The binder covered a surface made of an exposed strand and the helices beside it, on a thioesterase domain-containing protein from Gammaproteobacteria.

Here is that target: MKELSVYPVVLKQTVAWGDMDAFGHVNNVQYYRYIESARIAYLMALNIFDQDILTVVASSQCKYLSPVFYPDVLHIGARIEELRNSAFRMHYVLWSETQNQVVATGEAVMVCVDKLTSKKLNIPDTIRQKIIQLEQNVDHSLISH

And here is the starting minibinder, 63 residues long: GYQYDVGIWRAPNGYEALAIVQREEDGELHRIILKDIEGKTPEEVDEKASAKARALIARLEAQ

This is the structural model for those sequences.
């Protein structure tokens, strides 16, 4: 899975029989649920939920490259591409064990808000440094190319 | 029933992992996160996370 080597967090996601639609492949809406799980794993790696902040999805997109079928296991890489003051943009790669290839990619913009006031909040410096370190662990730099 | 997924990342002294244990029941998603799982290799943390998830699922299904 060389495509995942530059993604600091990888979720191993089992495809359930119930994830398929009436046409026998994974429903497009289900890809967003898989991406959500990978995002949770990334955010848990940062301990961001120990803070009084929430992350809100401002936008999300998915590119479907090959249909996914039960049974399968997806390896979902999650990384941050761009780090702003109160927001960050994530990229995802979904790699299928049965197909031995990337089957989908995703992107999402997340905004940090105060849990109590719902106002936009700057990413805490401690969380910002954890993000930079996590991405550097796979030779992915947010500061330079 | 319950299913689980494992997330893995590099940490200063090896690898860390979590397991996401979840079930959808009547349109509601029931999720439990098992965290603070550490090991020296990705394979080690995967097995530790998986074992913890299977043990939790066994307890939940015995109710």
């Amino acid at each position: 899975m060389k495509e995942l080597s530059v993604y600091p967090v990888v979720l191993k996601q089992t495809v359930a029989w119930g994830d398929m639609d009436a046409f026998g492949h994974v429903n497009n809406v289900q890809y967003y649920r898989y991406i959500e799980s990978a995002r949770i794993a990334y955010l848990m790696a940062l301990n961001i939920f120990d803070q009084d902040i929430l992350t809100v999805v401002a936008s999300s997109q998915c590119k479907y490259l090959s249909p996914v079928f039960y049974p399968d296991v997806l390896h979902i890489g999650a990384r941050i591409e761009e780090l702003r003051n109160s927001a960050f943009r994530m990229h995802y790669v979904l790699w299928s064990e049965t197909q031995n290839q990337v089957v989908a990619t995703g992107e999402a913009v997340m905004v940090c808000v105060d849990k109590l006031t719902s106002k936009k909040l700057n990413i805490p410096d401690t969380i910002r440094q954890k993000i930079i370190q996590l991405e550097q662990n796979v030779d992915h730099s947010l500061i330079s190319h | 029933g319950y299913q689980y997924d494992v997330g893995i990342w590099r940490a200063p002294n090896g690898y860390e992992a979590l397991a996401i244990v979840q079930r959808e029941e009547d349109g509601e998603l029931h999720r439990i996160i098992l965290k603070d799982i550490e090991g020296k290799t990705p394979e080690e943390v995967d097995e530790k996370a998986s074992a913890k998830a299977r043990a939790l699922i066994a307890r939940l299904e015995a109710q």

The binder's first strand paired with the target's strand, while its sheet lay across a neighboring helix. Nothing was measured in the lab: every structure and binding effect here is a computed prediction. We'll compare each mutant with its parent, the best design up to that point.

## W9D

In the W9D mutant, the binder's predicted hold on the target was far weaker. Trp9, on the first strand, had rested against the target's Val9, Ala45 and Leu134. With aspartate, no convincing complex emerged, probably because a small, charged side chain suits that greasy patch poorly.

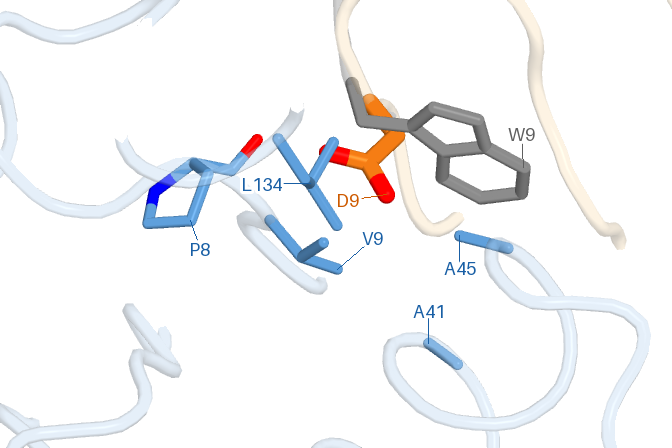
W9D laid onto the parent's pose, with the old side chain gray, the new one orange, and target residues including Val9, Ala45 and Leu134 blue. Only one of the repeated predictions is pictured each time, with dashes for its possible hydrogen bonds; only those that persist from model to model count as bonds in the text.

## V6M and Q22N

V6M with Q22N: a worse binder, by prediction. Val6 had paired with the target's Lys12 through its backbone, and Gln22, on the second strand, had only grazed the target's Ser37. The mutant could not be placed reliably, and those contacts don't explain why.

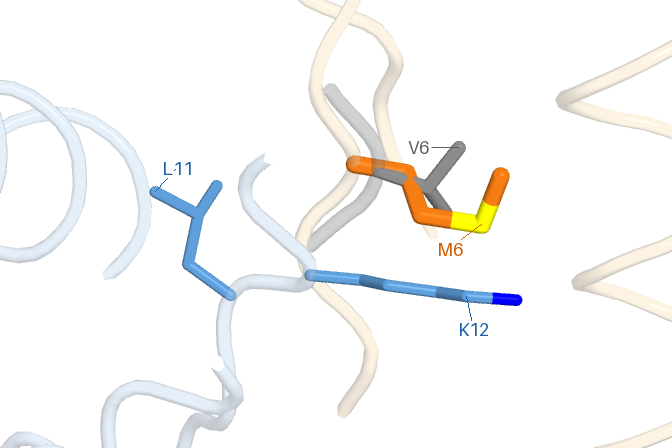
V6M beside target Leu11 and Lys12.

## G7I

G7I was likely a large setback. Gly7, on the pairing strand, had brushed the target's Val10, Leu11 and Ala41. Isoleucine left the binding mode uncertain, suggesting too little room there for a branched side chain.

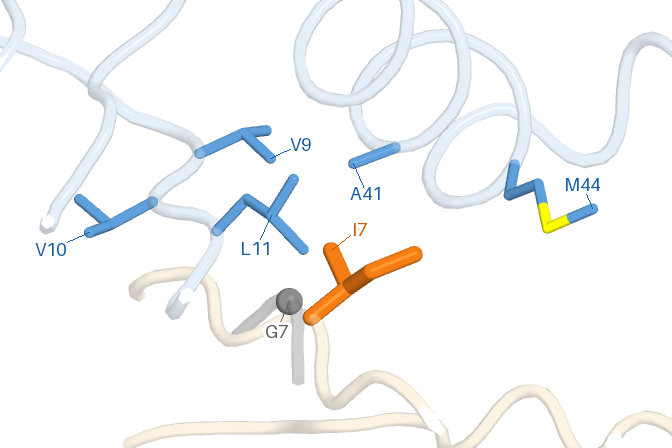
G7I among target Val10, Leu11 and Ala41.

## L18F

With L18F, the binder's modelled grip was weaker. Leu18 had reached from the second strand to Ala41 and Met44 on the target's helix. Phenylalanine is hydrophobic too, yet gave no dependable complex, so shape probably mattered.

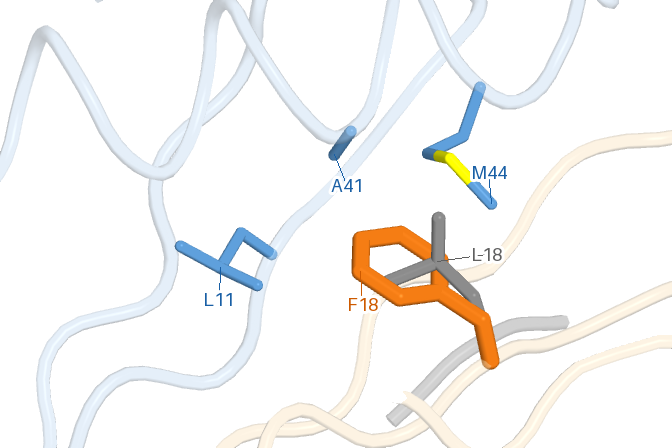
L18F near target Leu11, Ala41 and Met44.

## V6W, R10Y and R31W

V6W, R10Y and R31W made a far worse predicted binder. Arg10 had leaned on the target's Asn137, while Arg31, on the third strand, had touched its Ile40 and formed a salt bridge with its Glu36. Tryptophan cannot supply that charge, but any of the new rings might account for the uncertain placement.

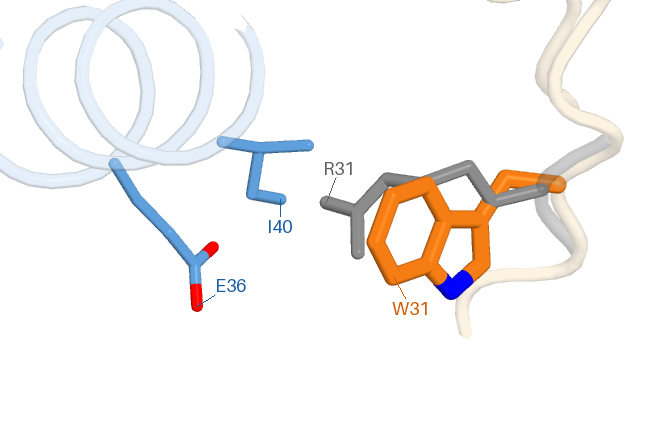
R31W laid onto the parent's pose, by target Glu36 and Ile40.

## D5L and Q22E

D5L with Q22E was likely a large improvement, and became the parent. On the first strand, Asp5 had hydrogen-bonded to the target's Gln13 and the backbone of its Thr14. Leucine gave up those bonds but stayed against target Leu11 and Gln13. Glu22, like the glutamine before it, only skimmed target Ser37, and the binder's Ile20 lost contact with that serine. Perhaps it helped to avoid burying a charge at position 5, though neither mutation was tested alone.

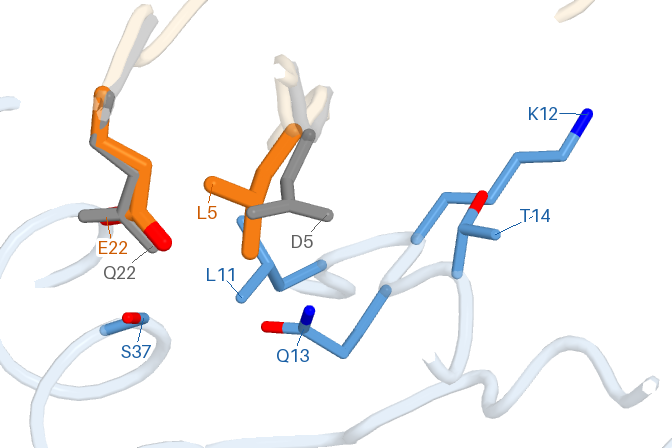
D5L and Q22E with target Leu11, Gln13, Thr14 and Ser37.

## L18S

In the L18S mutant, the computed hold was far weaker. Where leucine had covered the target's Ala41 and Met44, serine scarcely reached Met44. Taken with the phenylalanine result, this suggests a site suited to a medium-sized aliphatic side chain.

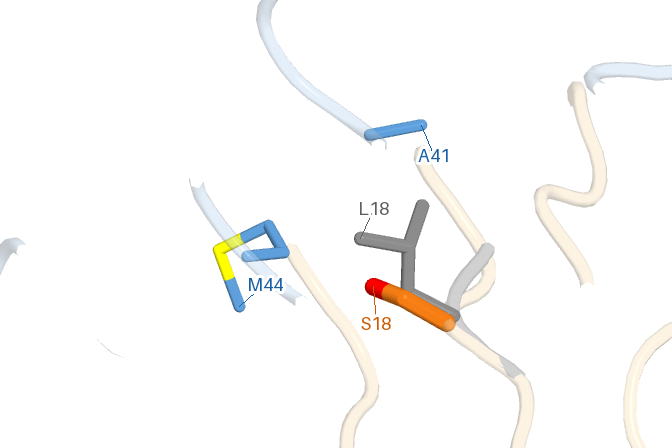
L18S facing target Ala41 and Met44.

## Q3H, G7A and D46E

Q3H, G7A and D46E: a better predicted binder, and all were carried forward. Ala7 now settled against the target's Leu11, plausibly filling a space too small for isoleucine. His3 lost glutamine's faint contacts, and Glu46, on the binder's helix, preserved the salt bridge to target Lys12. The binder's Lys35 also gained a hydrogen bond to target Asn47. We can't credit any single mutation.

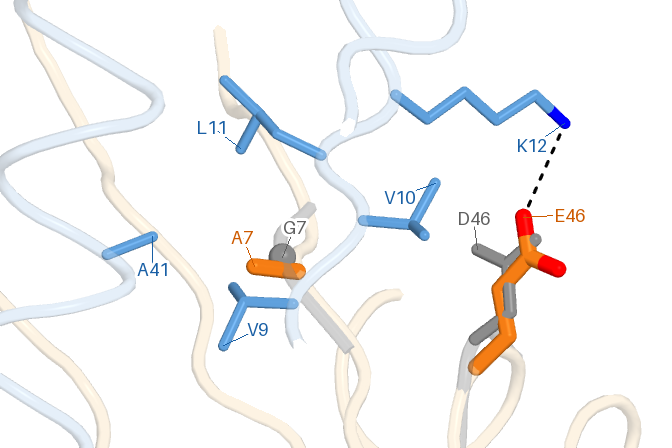
G7A and D46E near target Leu11, Lys12 and Ala41.

## L5K and A7M

L5K with A7M was likely a major setback. Both original residues had nestled against the target's Leu11, and the mutant had no trustworthy docking arrangement. Methionine may have overfilled position 7, or lysine's charge may have been unwelcome beside that leucine.

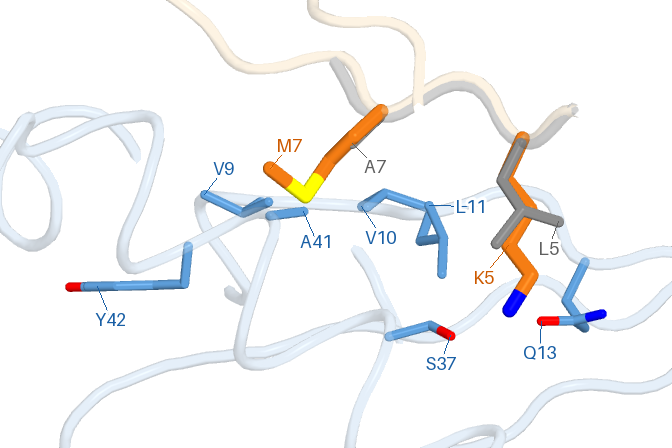
A7M and L5K laid onto the parent's pose, near target Leu11, Gln13 and Ala41.

## W9F, I33V and E46Y

With W9F, I33V and E46Y, the expected hold was far weaker. Phe9 kept tryptophan's partners, and Val33, on the third strand, still met target Met44. Tyr46 lay against target Lys12, but without the salt bridge. Elsewhere, the binder's Arg31 lost its bridge to Glu36 and its Lys35 came away from Met44, although its Arg10 gained a backbone hydrogen bond to Asn137. Lost charge pairing and smaller hydrophobic groups could both have contributed.

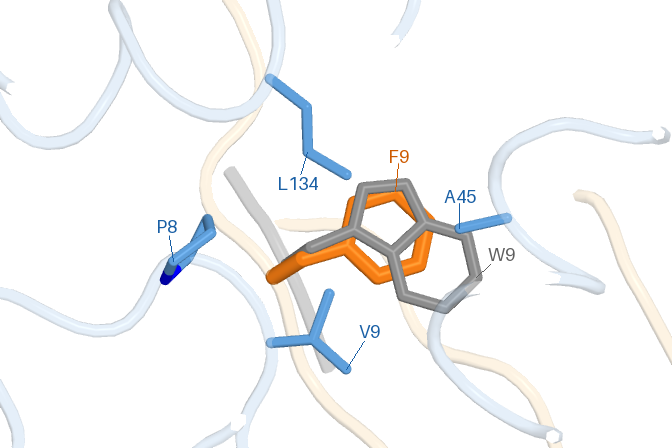
W9F against target Val9, Ala45 and Leu134.

## A7I, R10N and L18W

A7I, R10N and L18W: a far worse binder in the computation, with no reliable placement. Arg10 had made only glancing contacts in this parent. Crowding at binder positions 7 and 18, opposite target Leu11, Ala41 and Met44, seems the likelier cause, given the earlier single mutants.

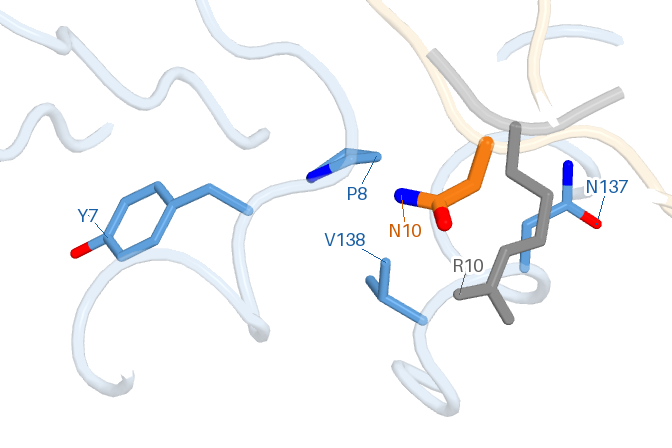
R10N near target Pro8 and Asn137.

## L5E, W9F and E24D

L5E, W9F and E24D together were likely a setback. Glu5 kept leucine's contacts and added a hydrogen bond to target Gln13, Phe9 stayed on its hydrophobic patch, and Asp24 lost a faint contact with target Arg33. The binder's Ile20 picked up target Ala41. Meanwhile, the target's Glu36 lost its bridge to binder Arg31 and had binder Glu28 nearby, a possible source of repulsion.

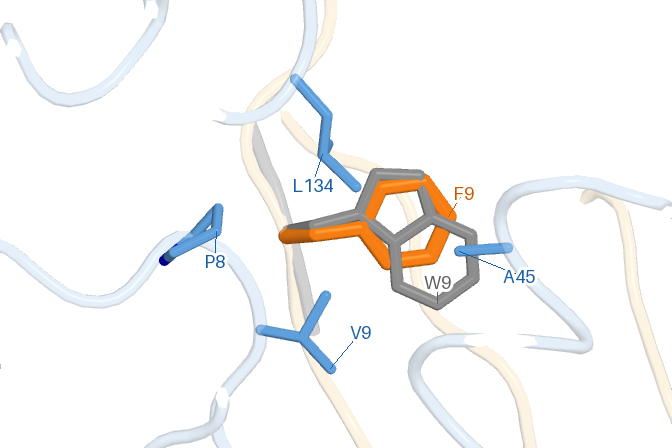
W9F with target Pro8, Val9, Ala45 and Leu134.

## R23H, I37V and K48L

With R23H, I37V and K48L, the predicted hold was stronger, and this mutant became the parent. These positions, on the second strand, fourth strand and helix, had no lasting target contact before or after. Yet the binder's Glu22 and Arg31 gained hydrogen bonds to target Ser37, and Arg31 also pressed against target Glu36. The benefit was presumably indirect, perhaps through a shift in the sheet.

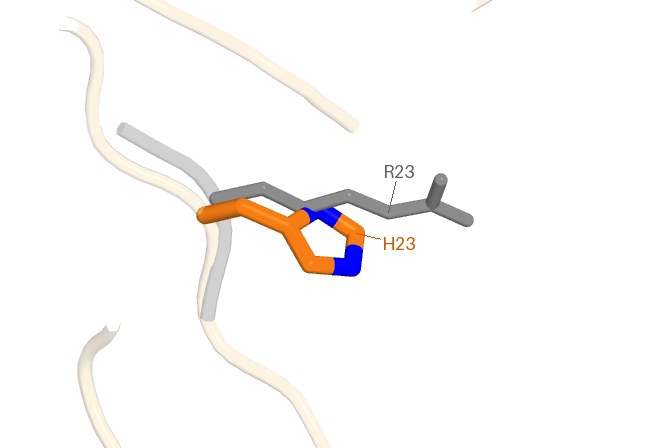
R23H, with no target residue close enough to draw.

## L5F, L18Y and L29V

L5F, L18Y and L29V gave a far worse modelled binder, whose position was unresolved. On the target, Leu11 and Gln13 had met binder Leu5, Ala41 had met Leu18, and Arg33 had met Leu29 of the third strand. The rings may have crowded the interface, while valine may have fallen short.

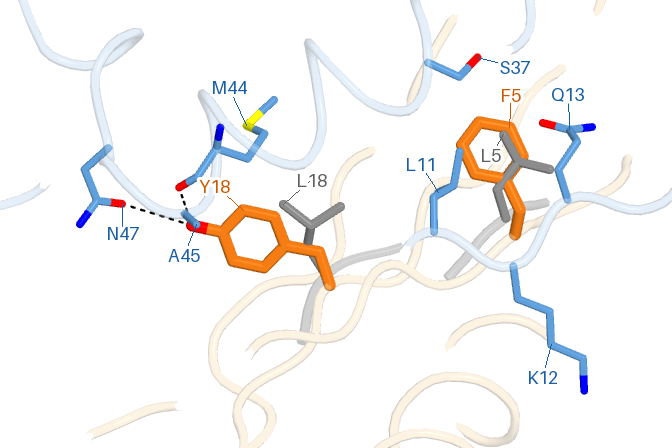
L5F and L18Y near target Leu11, Gln13 and Met44.

## L5Y, L18R and E22S

L5Y, L18R and E22S were likely a severe setback, yielding no credible complex. Tyrosine added bulk by target Leu11, arginine put a charge where leucine had covered target Ala41, and serine shortened the side chain that had bonded to target Ser37. Any of these could have been costly.

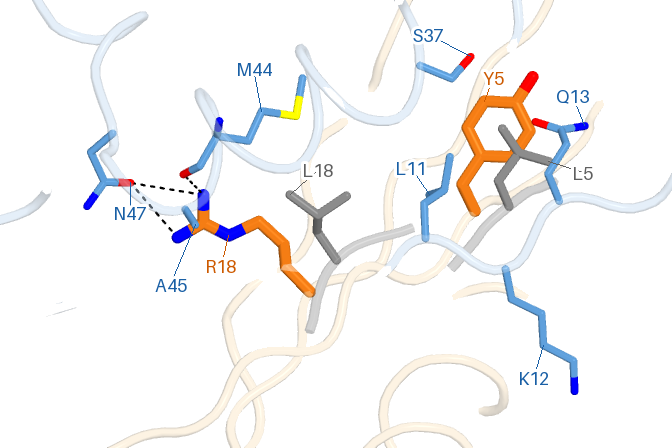
L5Y and L18R near target Leu11, Gln13 and Met44.

## L5A

In the L5A mutant, the binder's predicted hold was stronger, and the mutation was kept. Alanine still touched the target's Leu11 and Gln13. The binder's Glu22 now hydrogen-bonded to Gln13, its Ile20 returned to Ser37, and its Gly27 backbone bonded to Arg33. A smaller side chain may have let the sheet settle closer.

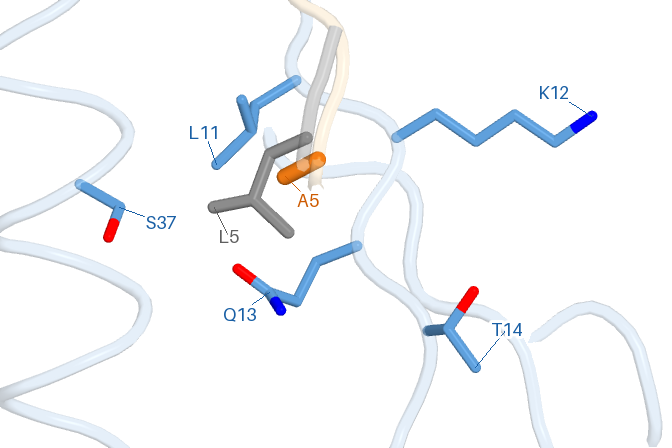
L5A beside target Leu11, Gln13 and Ser37.

## What this target wants

That mutant was the best overall, predicted to bind far better than the start, in a confidently modelled complex. Relative to the start, it carried Q3H, D5A, G7A, Q22E, R23H, I37V, D46E and K48L.

Here is its sequence: GYHYAVAIWRAPNGYEALAIVEHEEDGELHRIILKDVEGKTPEEVEELASAKARALIARLEAQ

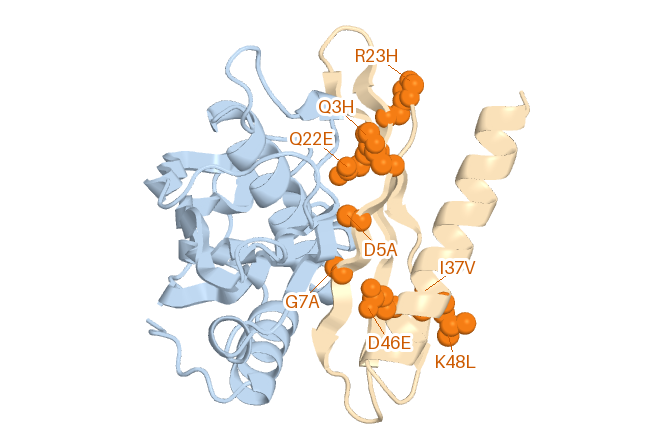
The final complex, with the target pale blue, the binder pale orange, and side chains that differ from the start as orange spheres.

So what did the predictions favor? First, backbone pairing from binder Val6 and Ile8 to target Lys12 and Val10, with small side chains at positions 5 and 7, ideally alanine, against target Leu11. Next, well-fitted hydrophobic groups: Trp9 on the target's Val9, Ala45 and Leu134, and Leu18 on its Ala41 and Met44. Around that core, the best design paired binder Glu24, Arg31 and Glu46 with target Arg33, Glu36 and Lys12, respectively, while Glu22 hydrogen-bonded to target Gln13 and Ser37, though none of these polar positions was mutated alone.

The predictions argued against bulk at position 7, aspartate at 9, and either a ring or a small polar residue at 18. Less certainly, because they came in combinations, they also disfavored charged or aromatic residues at 5, phenylalanine at 9, and losing the salt bridges at 31 and 46.